# Editing a minibinder against an Azospirillum OmpA family protein

The target was an OmpA family protein from Azospirillum, possibly a single domain of it.

Target sequence: PVAVPALPRPPPDPPVAALKAGLRAAFRINFDFNSARIRTDSRAVLDRIGAVMTAPEAVKARFRIVGHTDAVGGDAANRALSQRRADAVAEYLAERHGVRRDRLDTAGMGAREPLLPKKPKAAENRRVEIINLGG

Starting binder sequence: MSEEAKRLLRRIDELIAEVRREAKATGDKLFQKMAELLINNATETAKKGIAGKEAAIKILENYLKKVKAIRKAQQ

In silico complex, binder last:
């Protein structure tokens, strides 16, 4: 197989603003089985997230919403499902909390980045991460 | 509850205190608000058995690592 060339070592720690742009917060958002429908018991956490995203200190910030599955099932199906789940969360925040759509970006990682790598089929890997991209 | 569960809960409590302290020290209100959301979610996750407690620890540790890097850059 062809090796990817090694990149130079990264520079010293980036400015504070760039570090803030990579800050991830993971939230367990529950969905119906094999579905992007957000369960009622996860609305409270989404409402709290929406309140933070619409607060004055956050109005310039953009966010990426990243969906994750556990390792049960195929990679392509998990990538598609995690994408649909990220989209559902973004839609909830936009419709219910008025978060502007141009502040929200979505991605689906399937099972490629487990929270618990030693337990790839664990339900805890099914989550949504919200990444502060900065303003 | 098992001794393993008790040990994990003690670790979670330690991490929560540290996340709050480090986020406050940044002086950044968005970081502080995000930290409290993360703490709340980690606490709810920890109620879901041993795997939930392990997940809560991982969530808190990942966030703490990044907040500490931000604080170091501020110095």
């Amino acid at each position: 197989p062809v090796a990817v060339p090694a990149l130079p070592r990264p520079p010293p720690d980036p400015p504070v603003a760039a570090l803030k742009a990579g800050l991830r917060a993971a939230f367990r958002i529950n969905f119906d089985f094999n579905s992007a429908r957000i369960r009622t018991d996860s609305r409270a956490v989404l409402d709290r997230i929406g309140a933070v995203m619409t607060a004055p200190e956050a109005v310039k910030a953009r966010f990426r919403i990243v969906g994750h599955t556990d390792a049960v099932g195929g990679d392509a199906a998990n990538r598609a499902l995690s994408q649909r789940r990220a989209d559902a969360v973004a839609e909830y925040l936009a419709e219910r909390h008025g978060v502007r759509r141009d502040r929200l970006d979505t991605a689906g990682m399937g099972a490629r980045e487990p929270l618990l790598p030693k337990k790839p089929k664990a339900a805890e890997n099914r989550r949504v991460e919200i990444i502060n991209l900065g303003g | 509850m098992s001794e393993e569960a008790k040990r994990l809960l003690r670790r979670i409590d330690e991490l929560i205190a540290e996340v709050r302290r480090e986020a406050k020290a940044t002086g950044d209100k968005l970081f502080q608000k995000m930290a409290e959301l993360l703490i709340n979610n980690a606490t709810e996750t920890a109620k879901k058995g041993i795997a939930g407690k392990e997940a809560a620890i991982k969530i808190l540790e990942n966030y703490l690592k990044k907040v500490k890097a931000i604080r170091k850059a501020q110095q």

All structures and binding outcomes described here were predicted by computer, and none was measured.

## Y63F

What Y63F did, basically, was leave predicted binding as it was. The binder's Y63, in helix 3, rested against target L23, and phenylalanine did the same, although binder F31 lost touch with target K20. The hydroxyl group apparently added little to what the ring provided. The starting sequence remained the working design, the one on which the next edit was made.

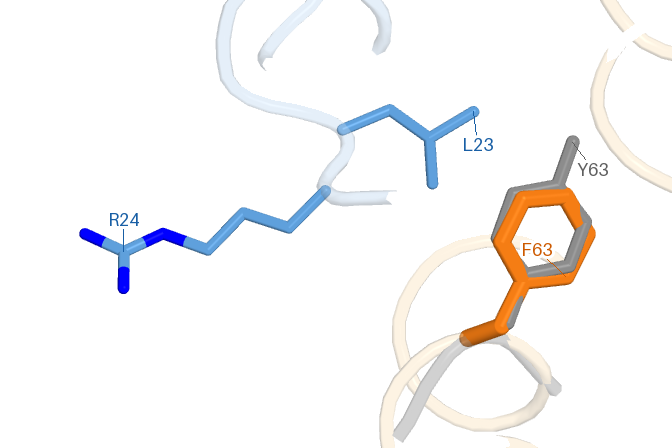
Y63F beside target L23 and R24, with the old side chain in gray, the new one in orange and target residues in blue. In every panel, a dashed line is a polar contact in that particular model; the text follows the consensus of the predictions, so the two can differ.

## K29E

Once K29E was in the sequence, computed affinity was essentially unchanged. Both side chains at this helix 2 position lay against target E57. Glutamate brought two negative charges close together, which is usually unfavorable, but the site seemed insensitive to the reversal. The edit was not kept.

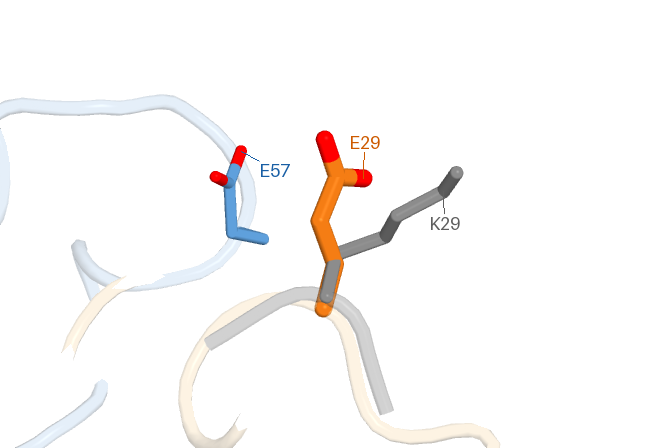
K29E next to target E57.

## I70L

When the binder took on I70L, its engagement with the target was predicted to be preserved. Isoleucine and leucine both reached from helix 3 to target L19 and K20. They are equally large and similarly hydrophobic, so the position of the branch probably mattered little. The working design retained I70.

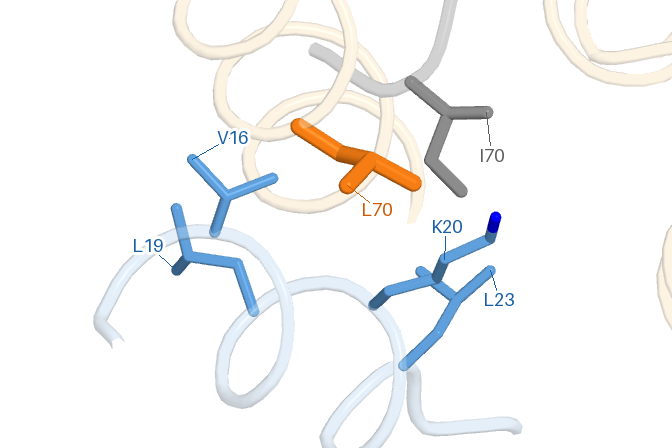
I70L among target V16, L19, K20 and L23.

## N41W

Modelled binding strength for the N41W design was far lower than for the working design. N41, in helix 2, had lain against target F27 and hydrogen-bonded to the backbone of target A26 and R28. With tryptophan, the binder could not be placed reliably, so there were no new contacts to interpret. A bulky ring may have been hard to accommodate so near the target's backbone. The edit was dropped.

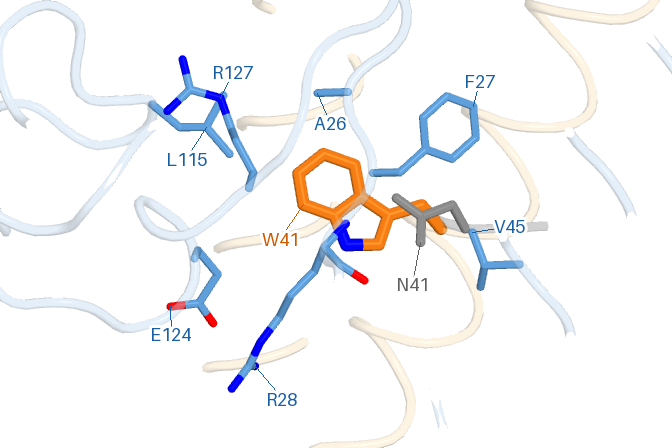
N41W with nearby target residues, including A26, F27, R28 and V45.

## K66Q

K66Q seemed, in the prediction, to help binding. K66, in helix 3, had touched target L23, and glutamine kept that contact while adding a hydrogen bond to the backbone of target R24. Elsewhere, binder M34 gained contacts with target F27 and I130, and binder Y63 with target R24, while binder N41 lost its hydrogen bond to target A26.

A neutral amide can both donate and accept hydrogen bonds, which suits an exposed strand backbone and may explain the gain. K66Q became part of the working design.

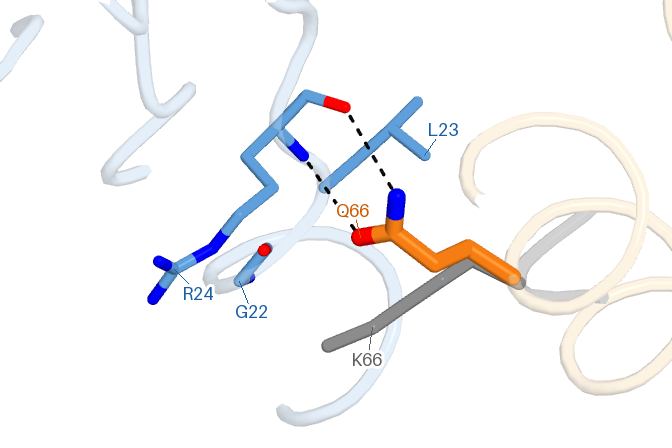
K66Q alongside target G22, L23 and R24.

## I59A

The predicted binding call for I59A was no change. I59, in helix 3, had leaned on target L115, whereas alanine only grazed L115 and A26. Binder M34 also lost contact with target F27, V52 and I130, and binder K33 picked up target A55. Removing most of a side chain at so little cost suggested that its contact was dispensable. The edit was not carried forward.

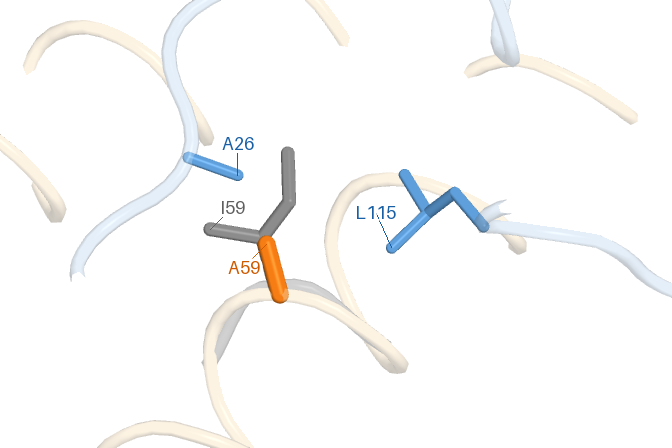
I59A near target A26 and L115.

## A17E

A17E basically left modelled binding where it was. Neither alanine nor glutamate at this helix 1 position made steady contact with the target, so the new charge presumably had no partner there to attract or repel. A17 stayed.

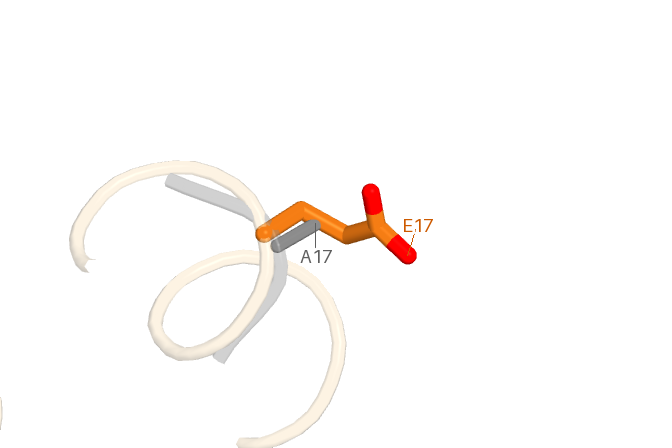
A17E, with no target residue close enough to be drawn.

## F31W

With F31W in the sequence, predicted affinity was lower. F31, in helix 2, had spanned target K20 and L23, but tryptophan touched only L23. Binder M34 also lost target F27 and V52, and binder Y63 lost target R24, although binder N41 regained its hydrogen bond to target A26. The larger ring may have fitted poorly and unsettled the packing around it. The working design kept F31.

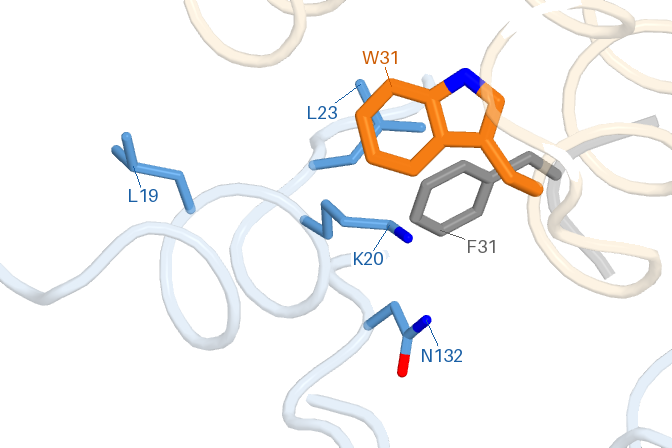
F31W with target L19, K20, L23 and N132.

## M34W

With the binder carrying M34W, engagement was expected to be preserved. M34, in helix 2, had sat against target F27, V52 and I130. Tryptophan kept those partners and also reached target I49, M53 and F63, while binder Y63 lost target R24. This hydrophobic patch apparently had room for a larger side chain, but touching more of it brought no predicted benefit. The edit was set aside.

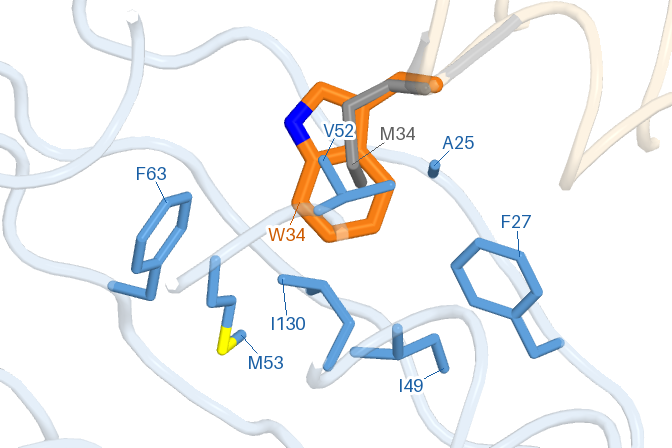
M34W among target A25, F27, I49, V52, M53, F63 and I130.

## L37A

Computed binding strength for the L37A design was higher than for the working design. Leucine in helix 2 had contacted target F27, R48, I49 and V52, while alanine touched only F27. Nearby, binder K33, M34 and L38 gained contacts with target A55, A25 and F27, respectively. Binder K33 lost its salt bridge to target E57, binder M34 lost target I130, and binder Y63 lost target R24.

The contacts alone did not explain the improvement. One possibility was that leucine had been too bulky, and that trimming it let the helix settle more comfortably. L37A joined K66Q in the working design.

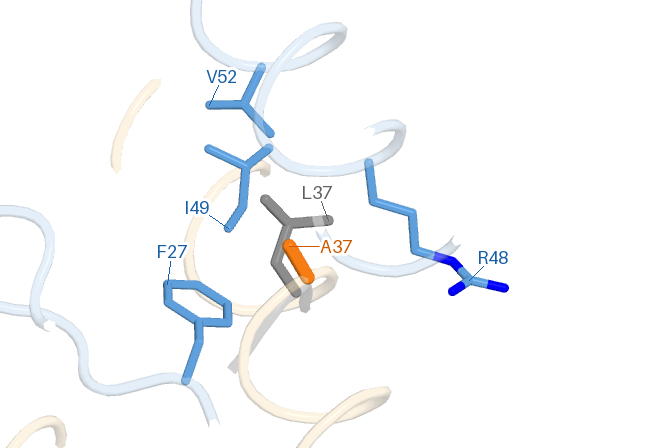
L37A facing target F27, R48, I49 and V52.

## L30Y

L30Y seemed not to matter for predicted binding. L30, early in helix 2, had touched only target A58. Tyrosine also reached target K20, L23, V52, F63 and N132, hydrogen-bonding to the last. Binder A37 gained target R48 and binder D28 gained target V16.

However, binder N40 lost a hydrogen bond to target R48, and binder K33 traded contacts with target V52 and A55 for a salt bridge to E57. The gains and losses may have cancelled, and the edit was not kept.

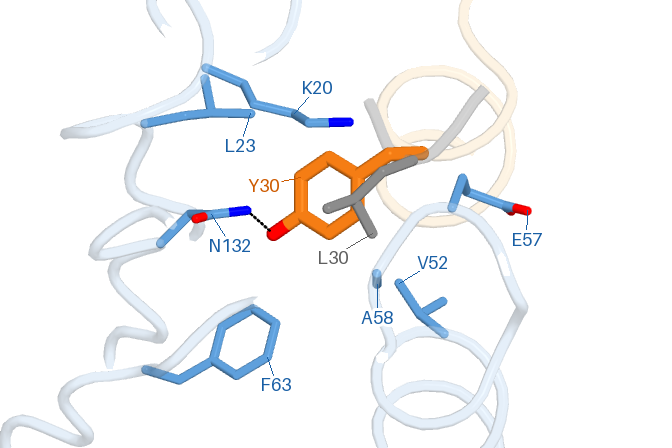
L30Y surrounded by target K20, L23, V52, E57, A58, F63 and N132.

## N41V

For N41V, the computed binding call was a loss. In the working design, N41 touched target F27, R28 and V45 and hydrogen-bonded to the R28 backbone. Valine retained only F27 and V45. Binder K33 also lost target V52, and binder M34 lost target A25 and F27. Valine is compact, but its side chain cannot form hydrogen bonds, which probably accounted for part of the decline. N41 stayed.

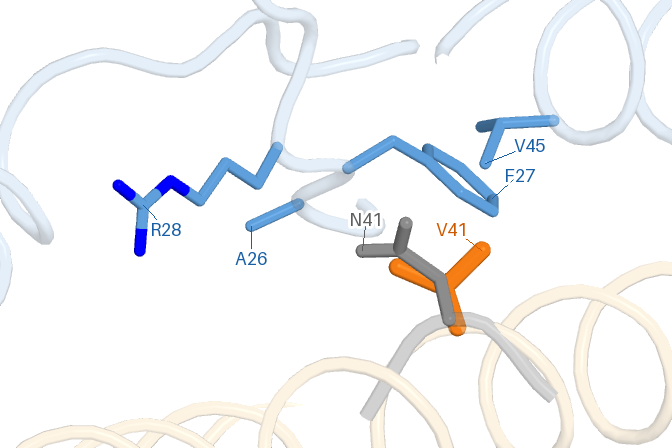
N41V beside target A26, F27, R28 and V45.

## Y63W

What Y63W did was reduce predicted binding. Both rings lay against target L23 and A25. Binder L38 exchanged target F27 for A26, while binder L30 and V67 gained target F63 and L23, respectively. These shifts offered no clear explanation. Since phenylalanine had been tolerated at this position earlier, the site may have preferred a single ring to tryptophan's fused pair. The edit was dropped.

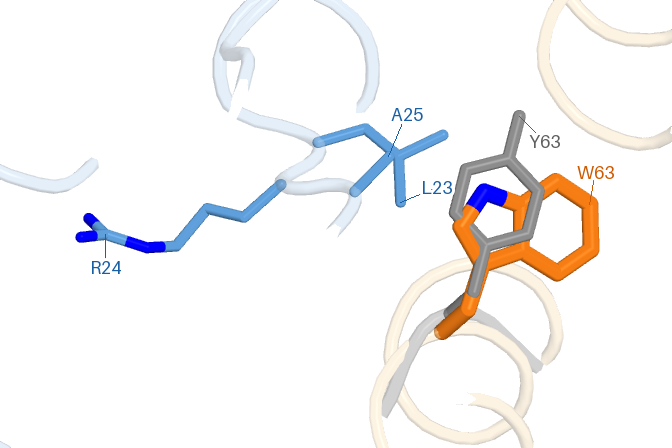
Y63W against target L23, R24 and A25.

## K58E

Once K58E was in place, expected affinity was about the same. K58, in helix 3, had rested on target L115, and glutamate touched both L115 and L116. Leucines offer no charge to pair with, so the contact probably depended on the carbon stem that both side chains have. The working design retained K58.

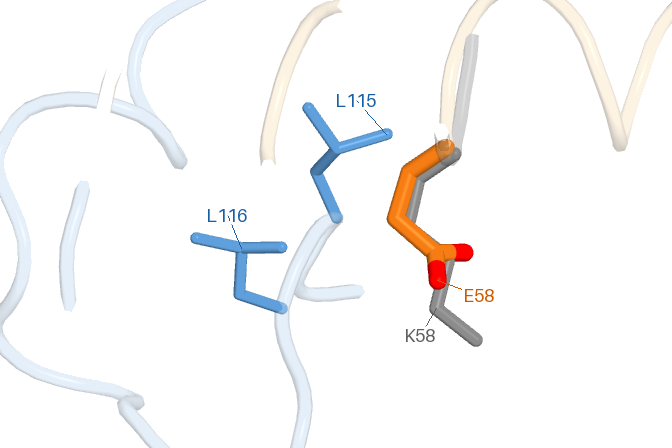
K58E next to target L115 and L116.

## G52K

When the binder took on G52K, its modelled engagement held steady. Glycine in helix 3 had only brushed target E124, whereas lysine lay against it and formed a salt bridge. Binder I59 gained target A26, and binder T45 lost target R28. Salt bridges often yield little because both charges must shed water to pair, which may have been the case here. The edit was not adopted.

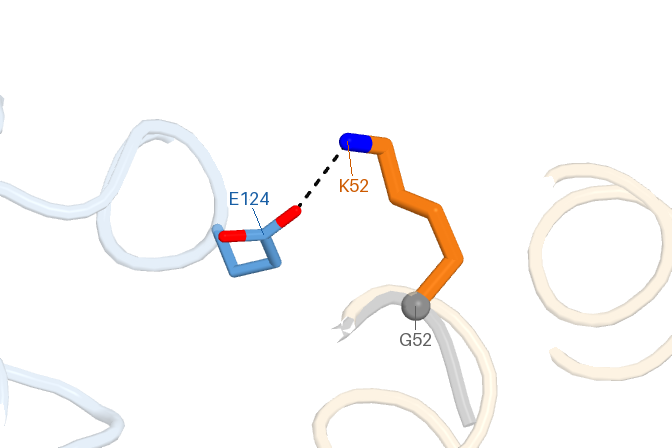
G52K near target E124.

## N41W in the K66Q+L37A background

Predicted binding strength for this N41W design was far below that of the working design. This time tryptophan had the same partners as asparagine, target F27, R28 and V45, and even hydrogen-bonded to the R28 backbone. Binder M34 lost target A25 and F27, and binder T45 lost target R28, while binder I59 gained target A26.

The residue's own contacts therefore did not explain the large drop. Taken with N41V, the result suggested that this position needed both a hydrogen-bonding group and a compact shape. The edit was again discarded.

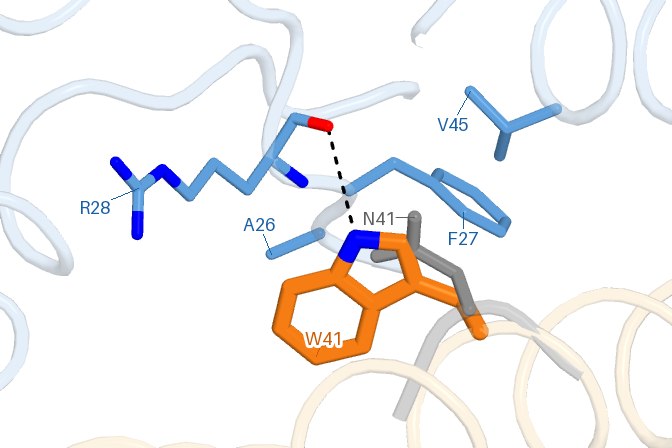
N41W with target A26, F27, R28 and V45.

## K33M

K33M appeared to make little difference to computed binding. K33, in helix 2, had lain along target V52, A55 and E57, and methionine kept V52 and A55. Lysine formed no salt bridge in the working design, so it may have served mainly as a long, flexible chain that methionine could mimic. K33 was retained.

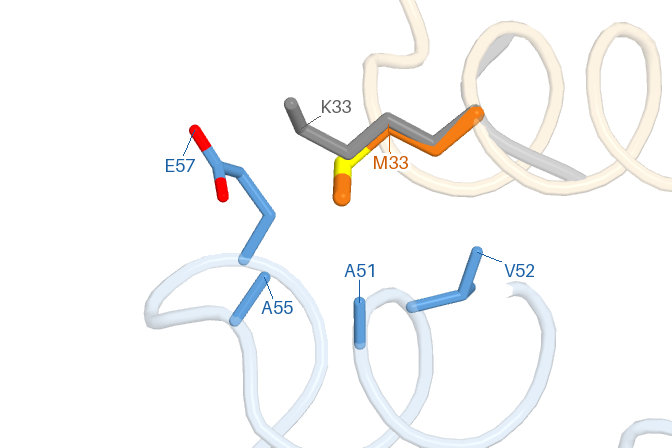
K33M alongside target A51, V52, A55 and E57.

## E54M

The modelled binding call for E54M was no change. E54, in helix 3, had formed a salt bridge with target K119, while methionine made no lasting contact with the target. That charge pair apparently contributed little. The edit was not carried forward.

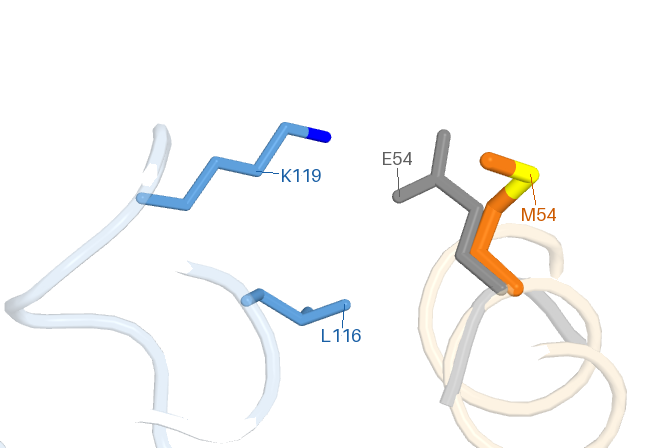
E54M near target L116 and K119.

## The final design: L37A+K66Q

The best design overall carried L37A+K66Q. It was predicted to bind far better than the starting sequence, and its interface was modelled with confidence.

Final binder sequence: MSEEAKRLLRRIDELIAEVRREAKATGDKLFQKMAEALINNATETAKKGIAGKEAAIKILENYLKQVKAIRKAQQ

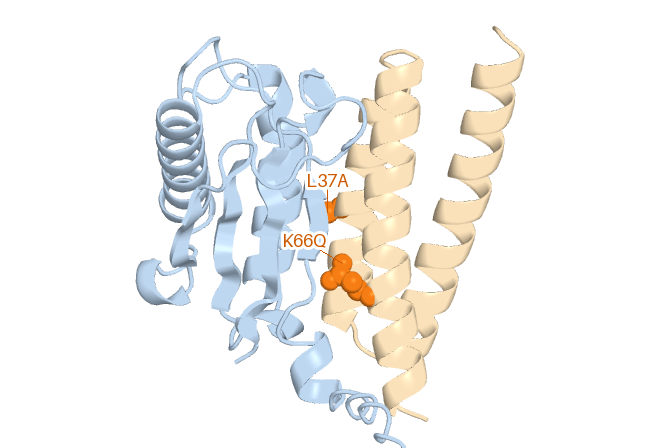
The whole final complex, with the target in pale blue, the binder in pale orange and the changed side chains, A37 and Q66, as orange spheres.

## What this target wants from a binder

The predictions favored a binder that laid helices 2 and 3 over the target's stretch from L23 to R28, combining hydrophobic packing with hydrogen bonds to the backbone. Neutral amides supplied those bonds, from binder N41 to target R28 and from binder Q66 to target R24. Position 41 was the most sensitive one tested and seemed to need a compact, polar side chain.

For the packing, the predictions favored alanine over leucine at binder position 37, facing target F27, with binder M34 and L38 covering target A25 and F27. Against target L23 they favored single aromatic rings: phenylalanine at binder position 31, and tyrosine or phenylalanine at 63. The edits to avoid were tryptophan at 31, 63 and especially 41, along with valine at 41.

Larger aromatics at binder positions 30 and 34 were tolerated without benefit, as were charge changes at 29, 33, 52, 54 and 58. Overall, the predictions favored side chains of suitable size and well-placed amides over extra contacts or salt bridges.